The starting design is a 71-residue helical minibinder that sits against its target, a MoaF-like domain-containing protein, mainly by way of two helices. All structures and binding outcomes here come from computation rather than measurement.

Target sequence: MSKFFAEKFVTVSYDGLVATNKYNTDASQVEYEIIEGPGKGSKGKSSCEWNEVSEGVYLISWQEDSGATVVHLDDFKKGTSMTFFSTANNEFYRLKGTLVVKDNGLSS

Starting design: SKMTLSELFVENRDKAKRAVSFFFHMSGEAGLAEGFDPDSDDDIKKATEILVKKYDEDTLVRVFRSTFLNQ

Co-folded model of the target and the binder:
Amino acid sequence: MSKFFAEKFVTVSYDGLVATNKYNTDASQVEYEIIEGPGKGSKGKSSCEWNEVSEGVYLISWQEDSGATVVHLDDFKKGTSMTFFSTANNEFYRLKGTLVVKDNGLSS
Amino acid sequence: SKMTLSELFVENRDKAKRAVSFFFHMSGEAGLAEGFDPDSDDDIKKATEILVKKYDEDTLVRVFRSTFLNQ
């Protein structure tokens, strides 16, 4: 099984809010950063888990130290992302956007 | 025809409550959303004044429309 997004930058654009997700060698960790919009400059690092739910479509999830839950439904074939974010204070947000994968995330 | 963030919040108060919580969470200032009353025009004015000092208002309007109004 190839980890399609391992060592890649994934840029997700939610129309006014842009984030990057950088995955490590085996896609077990994500480094995320808000590069445009509310929260610009915020970044973090989390362990993540994922399942390929259909060809090229991944359910990727992690929990922040705050207790917040982050779930991505990323369709790498269509270039779409749906992101669900729930805080420890029961706030819930649904973000829809497009994604682009950059090969510069590879080790080579 | 171009609406301010405050005007959009007044027209969409339930969504404004969620958006204020989101914007302040994203800025690392979630405490500024505590006690926010979306039915209070004064609360809306105060929150939007803080937010537009930190972020471009057109950007905040686009996030509100796309994420909270599904436009």

Binder helix 2 lies across the target's strands, meeting I34, F85, T87, F92, Y93 and L95, and also touches loop residues L17 and P38. Helix 4 runs along the target's loop from Y14 to L17 and reaches P38, Y93 and L95. Between these helices, binder Y55 rests on target P38 and hydrogen-bonds to the backbone of G39. Each candidate carries one binder mutation and is compared with the running best, initially the starting design.

Q: Binder S21, in helix 2, grazes target E91 and Y93. Which direction does the predicted affinity move with S21P?

A: Downward. No reliable bound pose emerges. Proline lacks the backbone NH that a helix needs for hydrogen bonding, so it probably distorts a helix that carries many contacts.

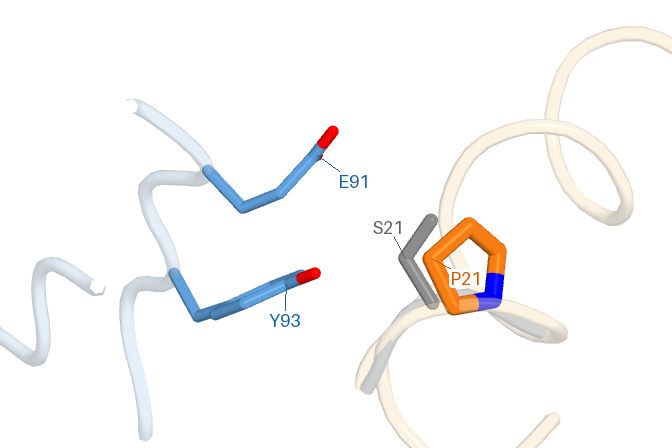
S21P near target E91 and Y93, with the old side chain gray, the new one orange and target residues blue, as in every close-up. Only one of the repeated predictions is pictured each time, with dashes for its possible hydrogen bonds; the discussion ignores those that don't recur across predictions.

Q: Binder V63, in helix 4, packs against target G16 and L17. Suppose someone swapped in V63A. Would that be an upgrade for predicted binding?

A: Yes, a large one, and V63A joins the running best. Alanine keeps the G16 contact and gives up L17, while binder R18 gains packing on target Y93 and binder Y55 on target K40. The smaller side chain, which also suits a helix better, may let the binder settle closer to the loop.

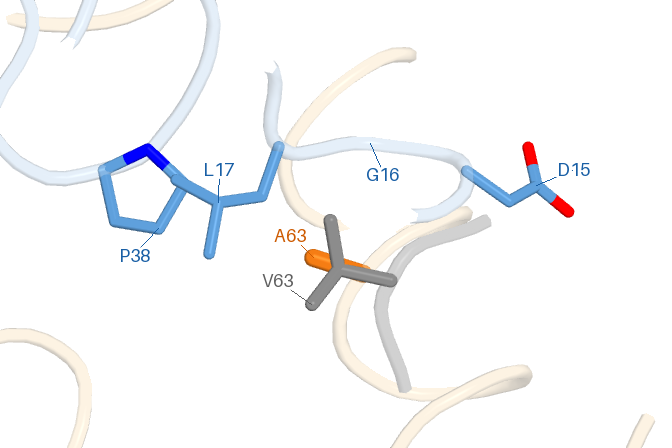
V63A beside target D15, G16, L17 and P38.

Q: Binder S27, in helix 2, only brushes target G39. Evaluate the effect of S27I on the modelled affinity.

A: It decreases sharply, and the model cannot place the binder with confidence. A branched, nonpolar side chain may be a poor fit so near the target's loop backbone.

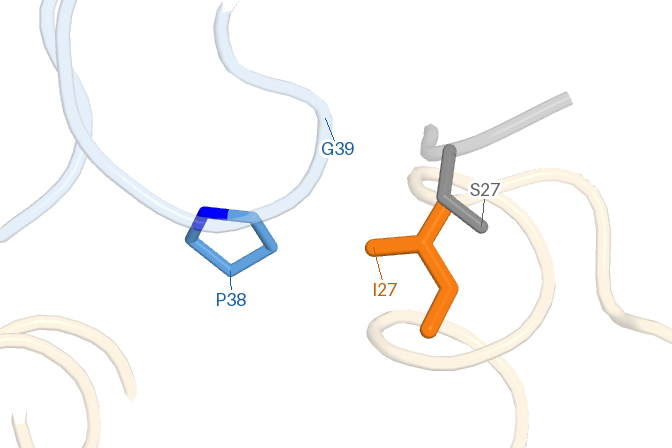
S27I next to target P38 and G39.

Q: Binder F23, in helix 2, rests on target P38. Does F23N render the binder less effective in the prediction?

A: Yes, far less, with no dependable pose. Aromatic rings stack well on proline, and a small polar asparagine probably cannot replace that surface.

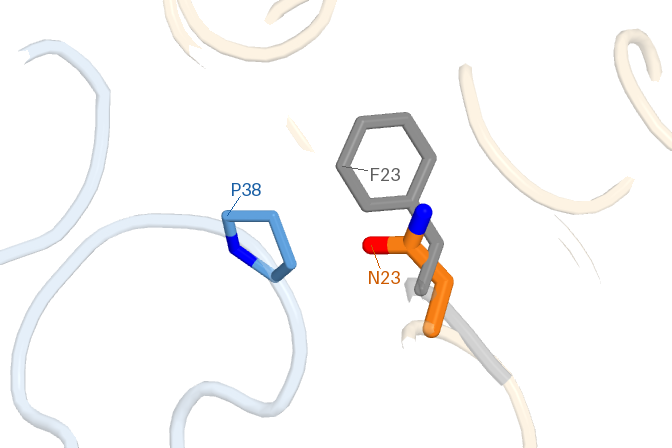
F23N at target P38.

Q: In the running best, binder M26 of helix 2 contacts target L17, I34, P38 and F85, and its backbone hydrogen-bonds to S42. Which way does the computed affinity move with M26L?

A: Upward, so M26L is carried forward. Leucine keeps all those contacts except F85, which binder F22 now picks up. Binder A63 gains target P38, while binder R18 loses its packing on target Y93. Leucine plausibly fills this hydrophobic patch with less flexibility to give up than methionine.

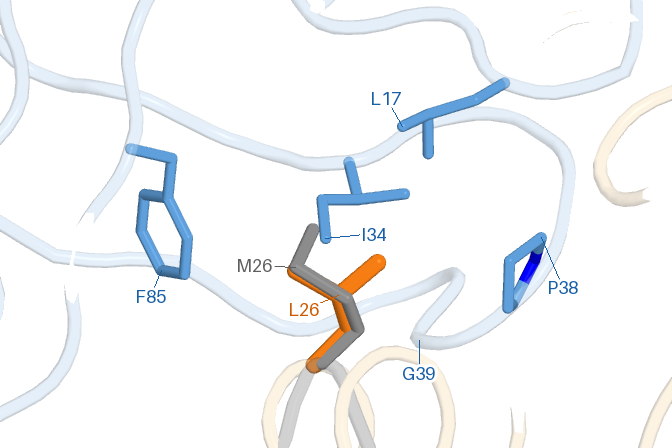
M26L among target L17, I34, P38, G39 and F85.

Q: Binder R62, in helix 4, lies against target D15 and G16 and forms a salt bridge with D15. Would swapping in R62E be an upgrade for predicted binding?

A: No, a severe downgrade that leaves the pose uncertain. Reversing the charge removes the salt bridge and likely sets two carboxylates against each other.

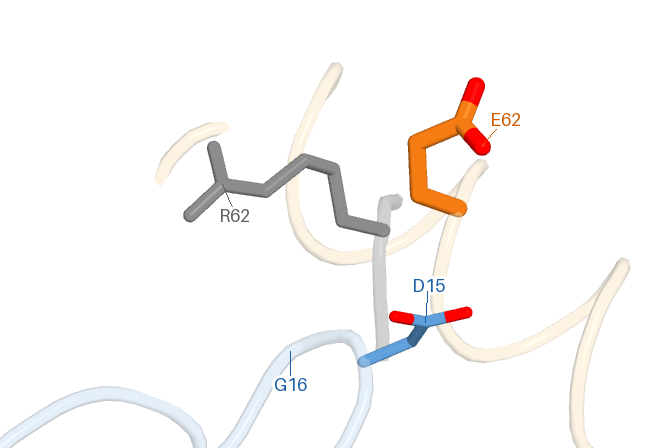
R62E facing target D15 and G16.

Q: Binder T67, in helix 4, packs against target L95. Evaluate the effect of T67A on the computed affinity.

A: There is no discernible effect, and T67 stays. Alanine makes only glancing contact with target R94 and L95, but binder R18 regains packing on target Y93, and binder Q71 hydrogen-bonds to the backbone of target R94. Either the threonine contact matters little or these gains offset its loss.

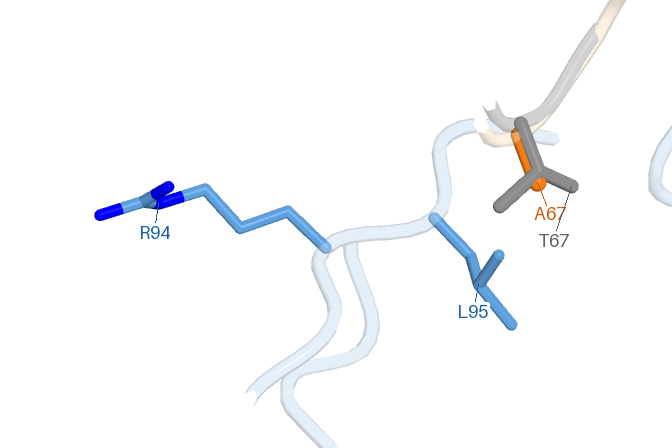
T67A near target R94 and L95.

Q: Binder L26 nestles against target L17, I34 and P38, with a backbone hydrogen bond to S42. Does L26Y make the binder less effective in the model?

A: Yes, much less. Tyrosine keeps I34, reaches G39, S42 and E64, and hydrogen-bonds to E64. However, it loses L17, P38 and the backbone bond, and binder A63 also comes off target P38. The ring seems too large for leucine's place, and the new hydrogen bond does not compensate.

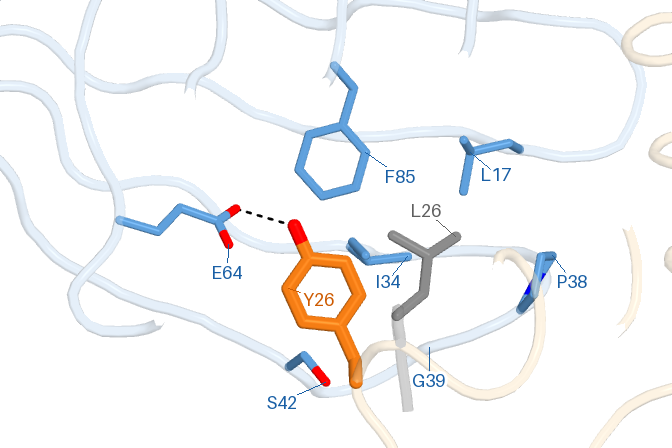
L26Y with target L17, I34, P38, G39, S42, E64 and F85.

Q: Binder S27 now lightly touches target G39 and S42. In which direction does S27A move the predicted affinity?

A: Downward. Alanine makes the same faint contacts, so these do not explain the drop. Since both isoleucine and alanine fare worse, size cannot be the whole story, and serine's polar hydroxyl may matter.

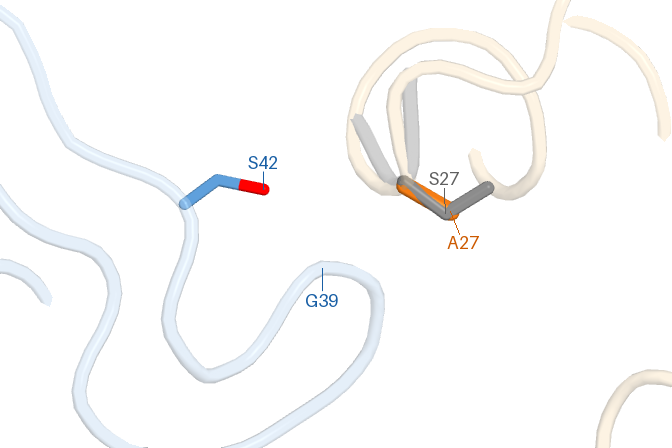
S27A beside target G39 and S42.

Q: Binder A63 sits against target G16 and P38. Suppose someone swapped in A63M. Would modelled binding get an upgrade?

A: No, a major downgrade, with no convincing placement of the binder. Alanine outperforms both valine and methionine, which suggests very little room between helix 4 and these target loops.

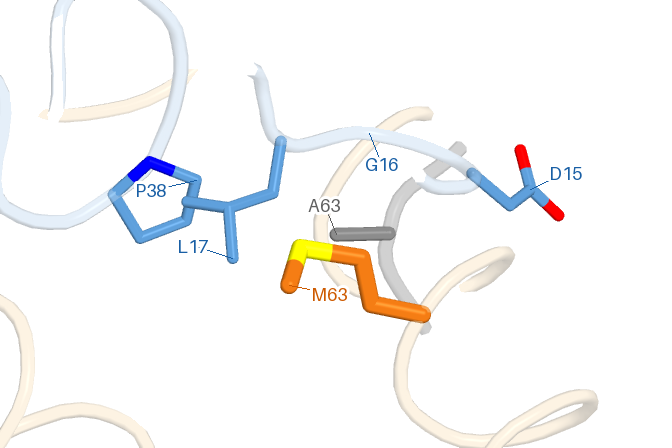
A63M amid target D15, G16, L17 and P38.

Q: Binder T67 still leans on target L95. Evaluate the effect of T67R on the expected affinity.

A: It falls steeply, and the bound arrangement becomes unreliable. Given that alanine is tolerated, the likely trouble is what arginine adds: bulk and positive charge beside the target's nonpolar L95 and positive R94.

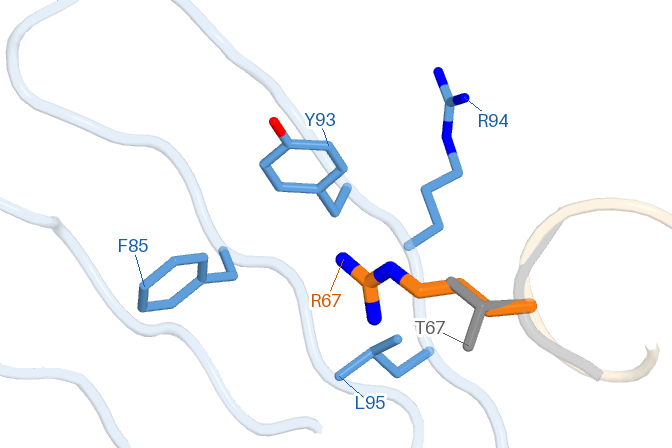
T67R overlaid on the running best's pose, with target F85, Y93, R94 and L95.

Q: Binder F68, in helix 4, packs against target Y93. Does F68W leave the binder less effective at binding, as computed?

A: Yes, far less, and no trustworthy pose is found. Tryptophan is aromatic too, but its larger ring system may not fit where binder F22 also meets target Y93.

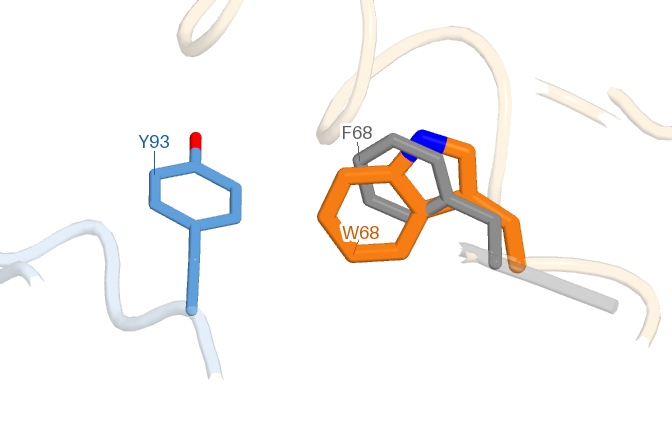
F68W at target Y93.

Q: Binder L26 retains its contacts with target L17, I34 and P38 and its backbone bond to S42. Which direction does the modelled affinity move with L26W?

A: Far downward, without a well-defined pose. Together with the tyrosine result, this points to a site that takes an aliphatic side chain but is crowded by a large aromatic one.

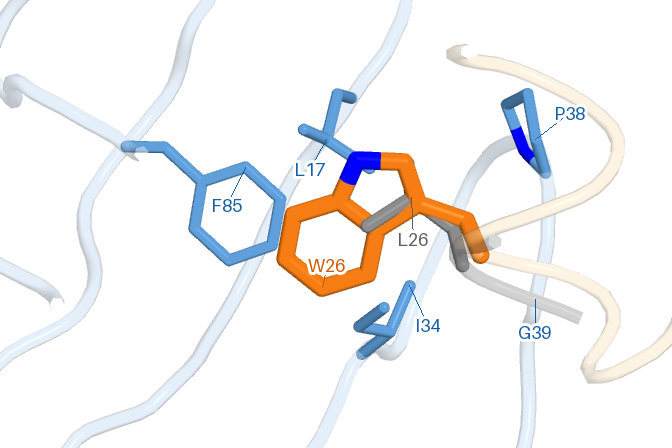
L26W among target L17, I34, P38, G39 and F85.

Q: Binder H25, in helix 2, lies on target F85 and T87. Would swapping in H25Q be an upgrade for predicted binding?

A: No, more of a wash, and H25 stays. Glutamine touches the same two residues, so a polar side chain of similar reach apparently serves as well as the ring.

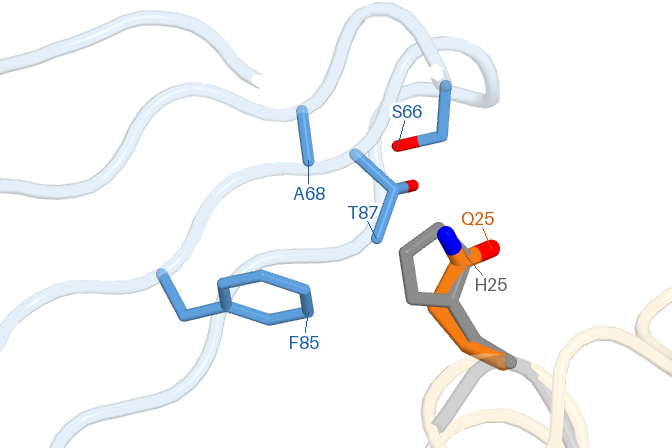
H25Q near target S66, A68, F85 and T87.

Q: Binder R18, in helix 2, hydrogen-bonds to the backbone of target F92. Evaluate the effect of R18L on the computed affinity.

A: It decreases greatly, and the model settles on no credible pose. Leucine's side chain cannot donate a hydrogen bond, so the binder probably loses an anchor on that strand.

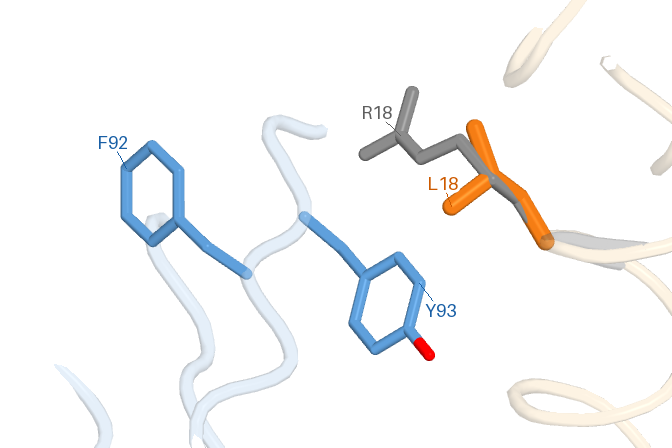
R18L overlaid on the running best's pose, with target F92 and Y93.

Q: Binder T59, in helix 4, packs against target G16. Does T59S render the binder less effective in the prediction?

A: No, more effective, and T59S is kept. Serine preserves the G16 contact and adds a hydrogen bond to target E36, while binder R62 gains a salt bridge to that same glutamate. Dropping the methyl group may free the hydroxyl to turn toward E36 and let the arginine approach.

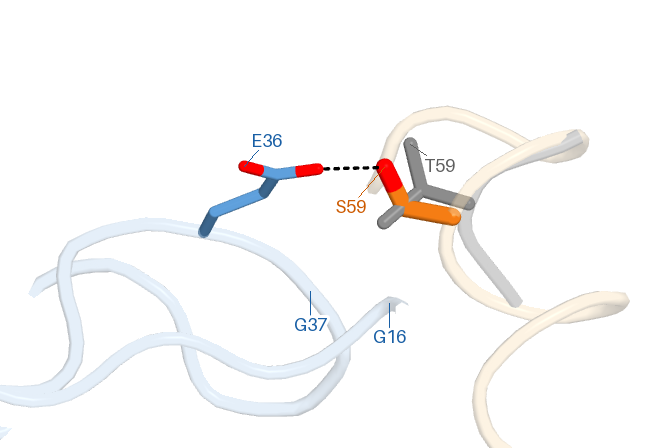
T59S with target G16, E36 and G37.

The overall best design combines V63A, M26L and T59S. It is predicted to bind far better than the start, and its interface is modelled with confidence.

Final design: SKMTLSELFVENRDKAKRAVSFFFHLSGEAGLAEGFDPDSDDDIKKATEILVKKYDEDSLVRAFRSTFLNQ

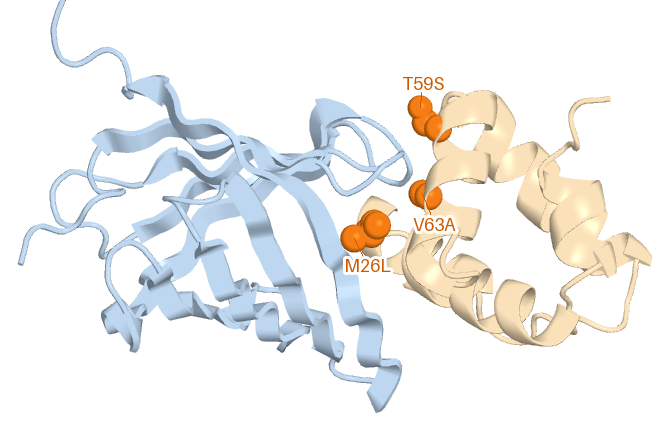
The whole final complex, with the target pale blue, the binder pale orange and the side chains that differ from the start as orange spheres.

Against this target, the predictions favor small side chains where helix 4 meets target G16: alanine at binder position 63 and serine at 59, whose hydroxyl reaches target E36. They favor arginine at binder 62, pairing with target D15 and E36, and at 18, bonding to the backbone of target F92. The hydrophobic contacts call for leucine at binder 26 against target L17, I34 and P38, and phenylalanine at 23 and 68 against target P38 and Y93, respectively. Binder F22, Y55, L60 and S66 also carry the interface, though no candidate tests them.

Serine remains the preferred residue at binder 27, while 25 accepts glutamine and 67 accepts alanine. The predictions argue against proline at 21, extra bulk at 63 or 68, large aromatics at 26, arginine at 67, a negative charge at 62, a small polar residue at 23, and losing the hydrogen-bond donor at 18.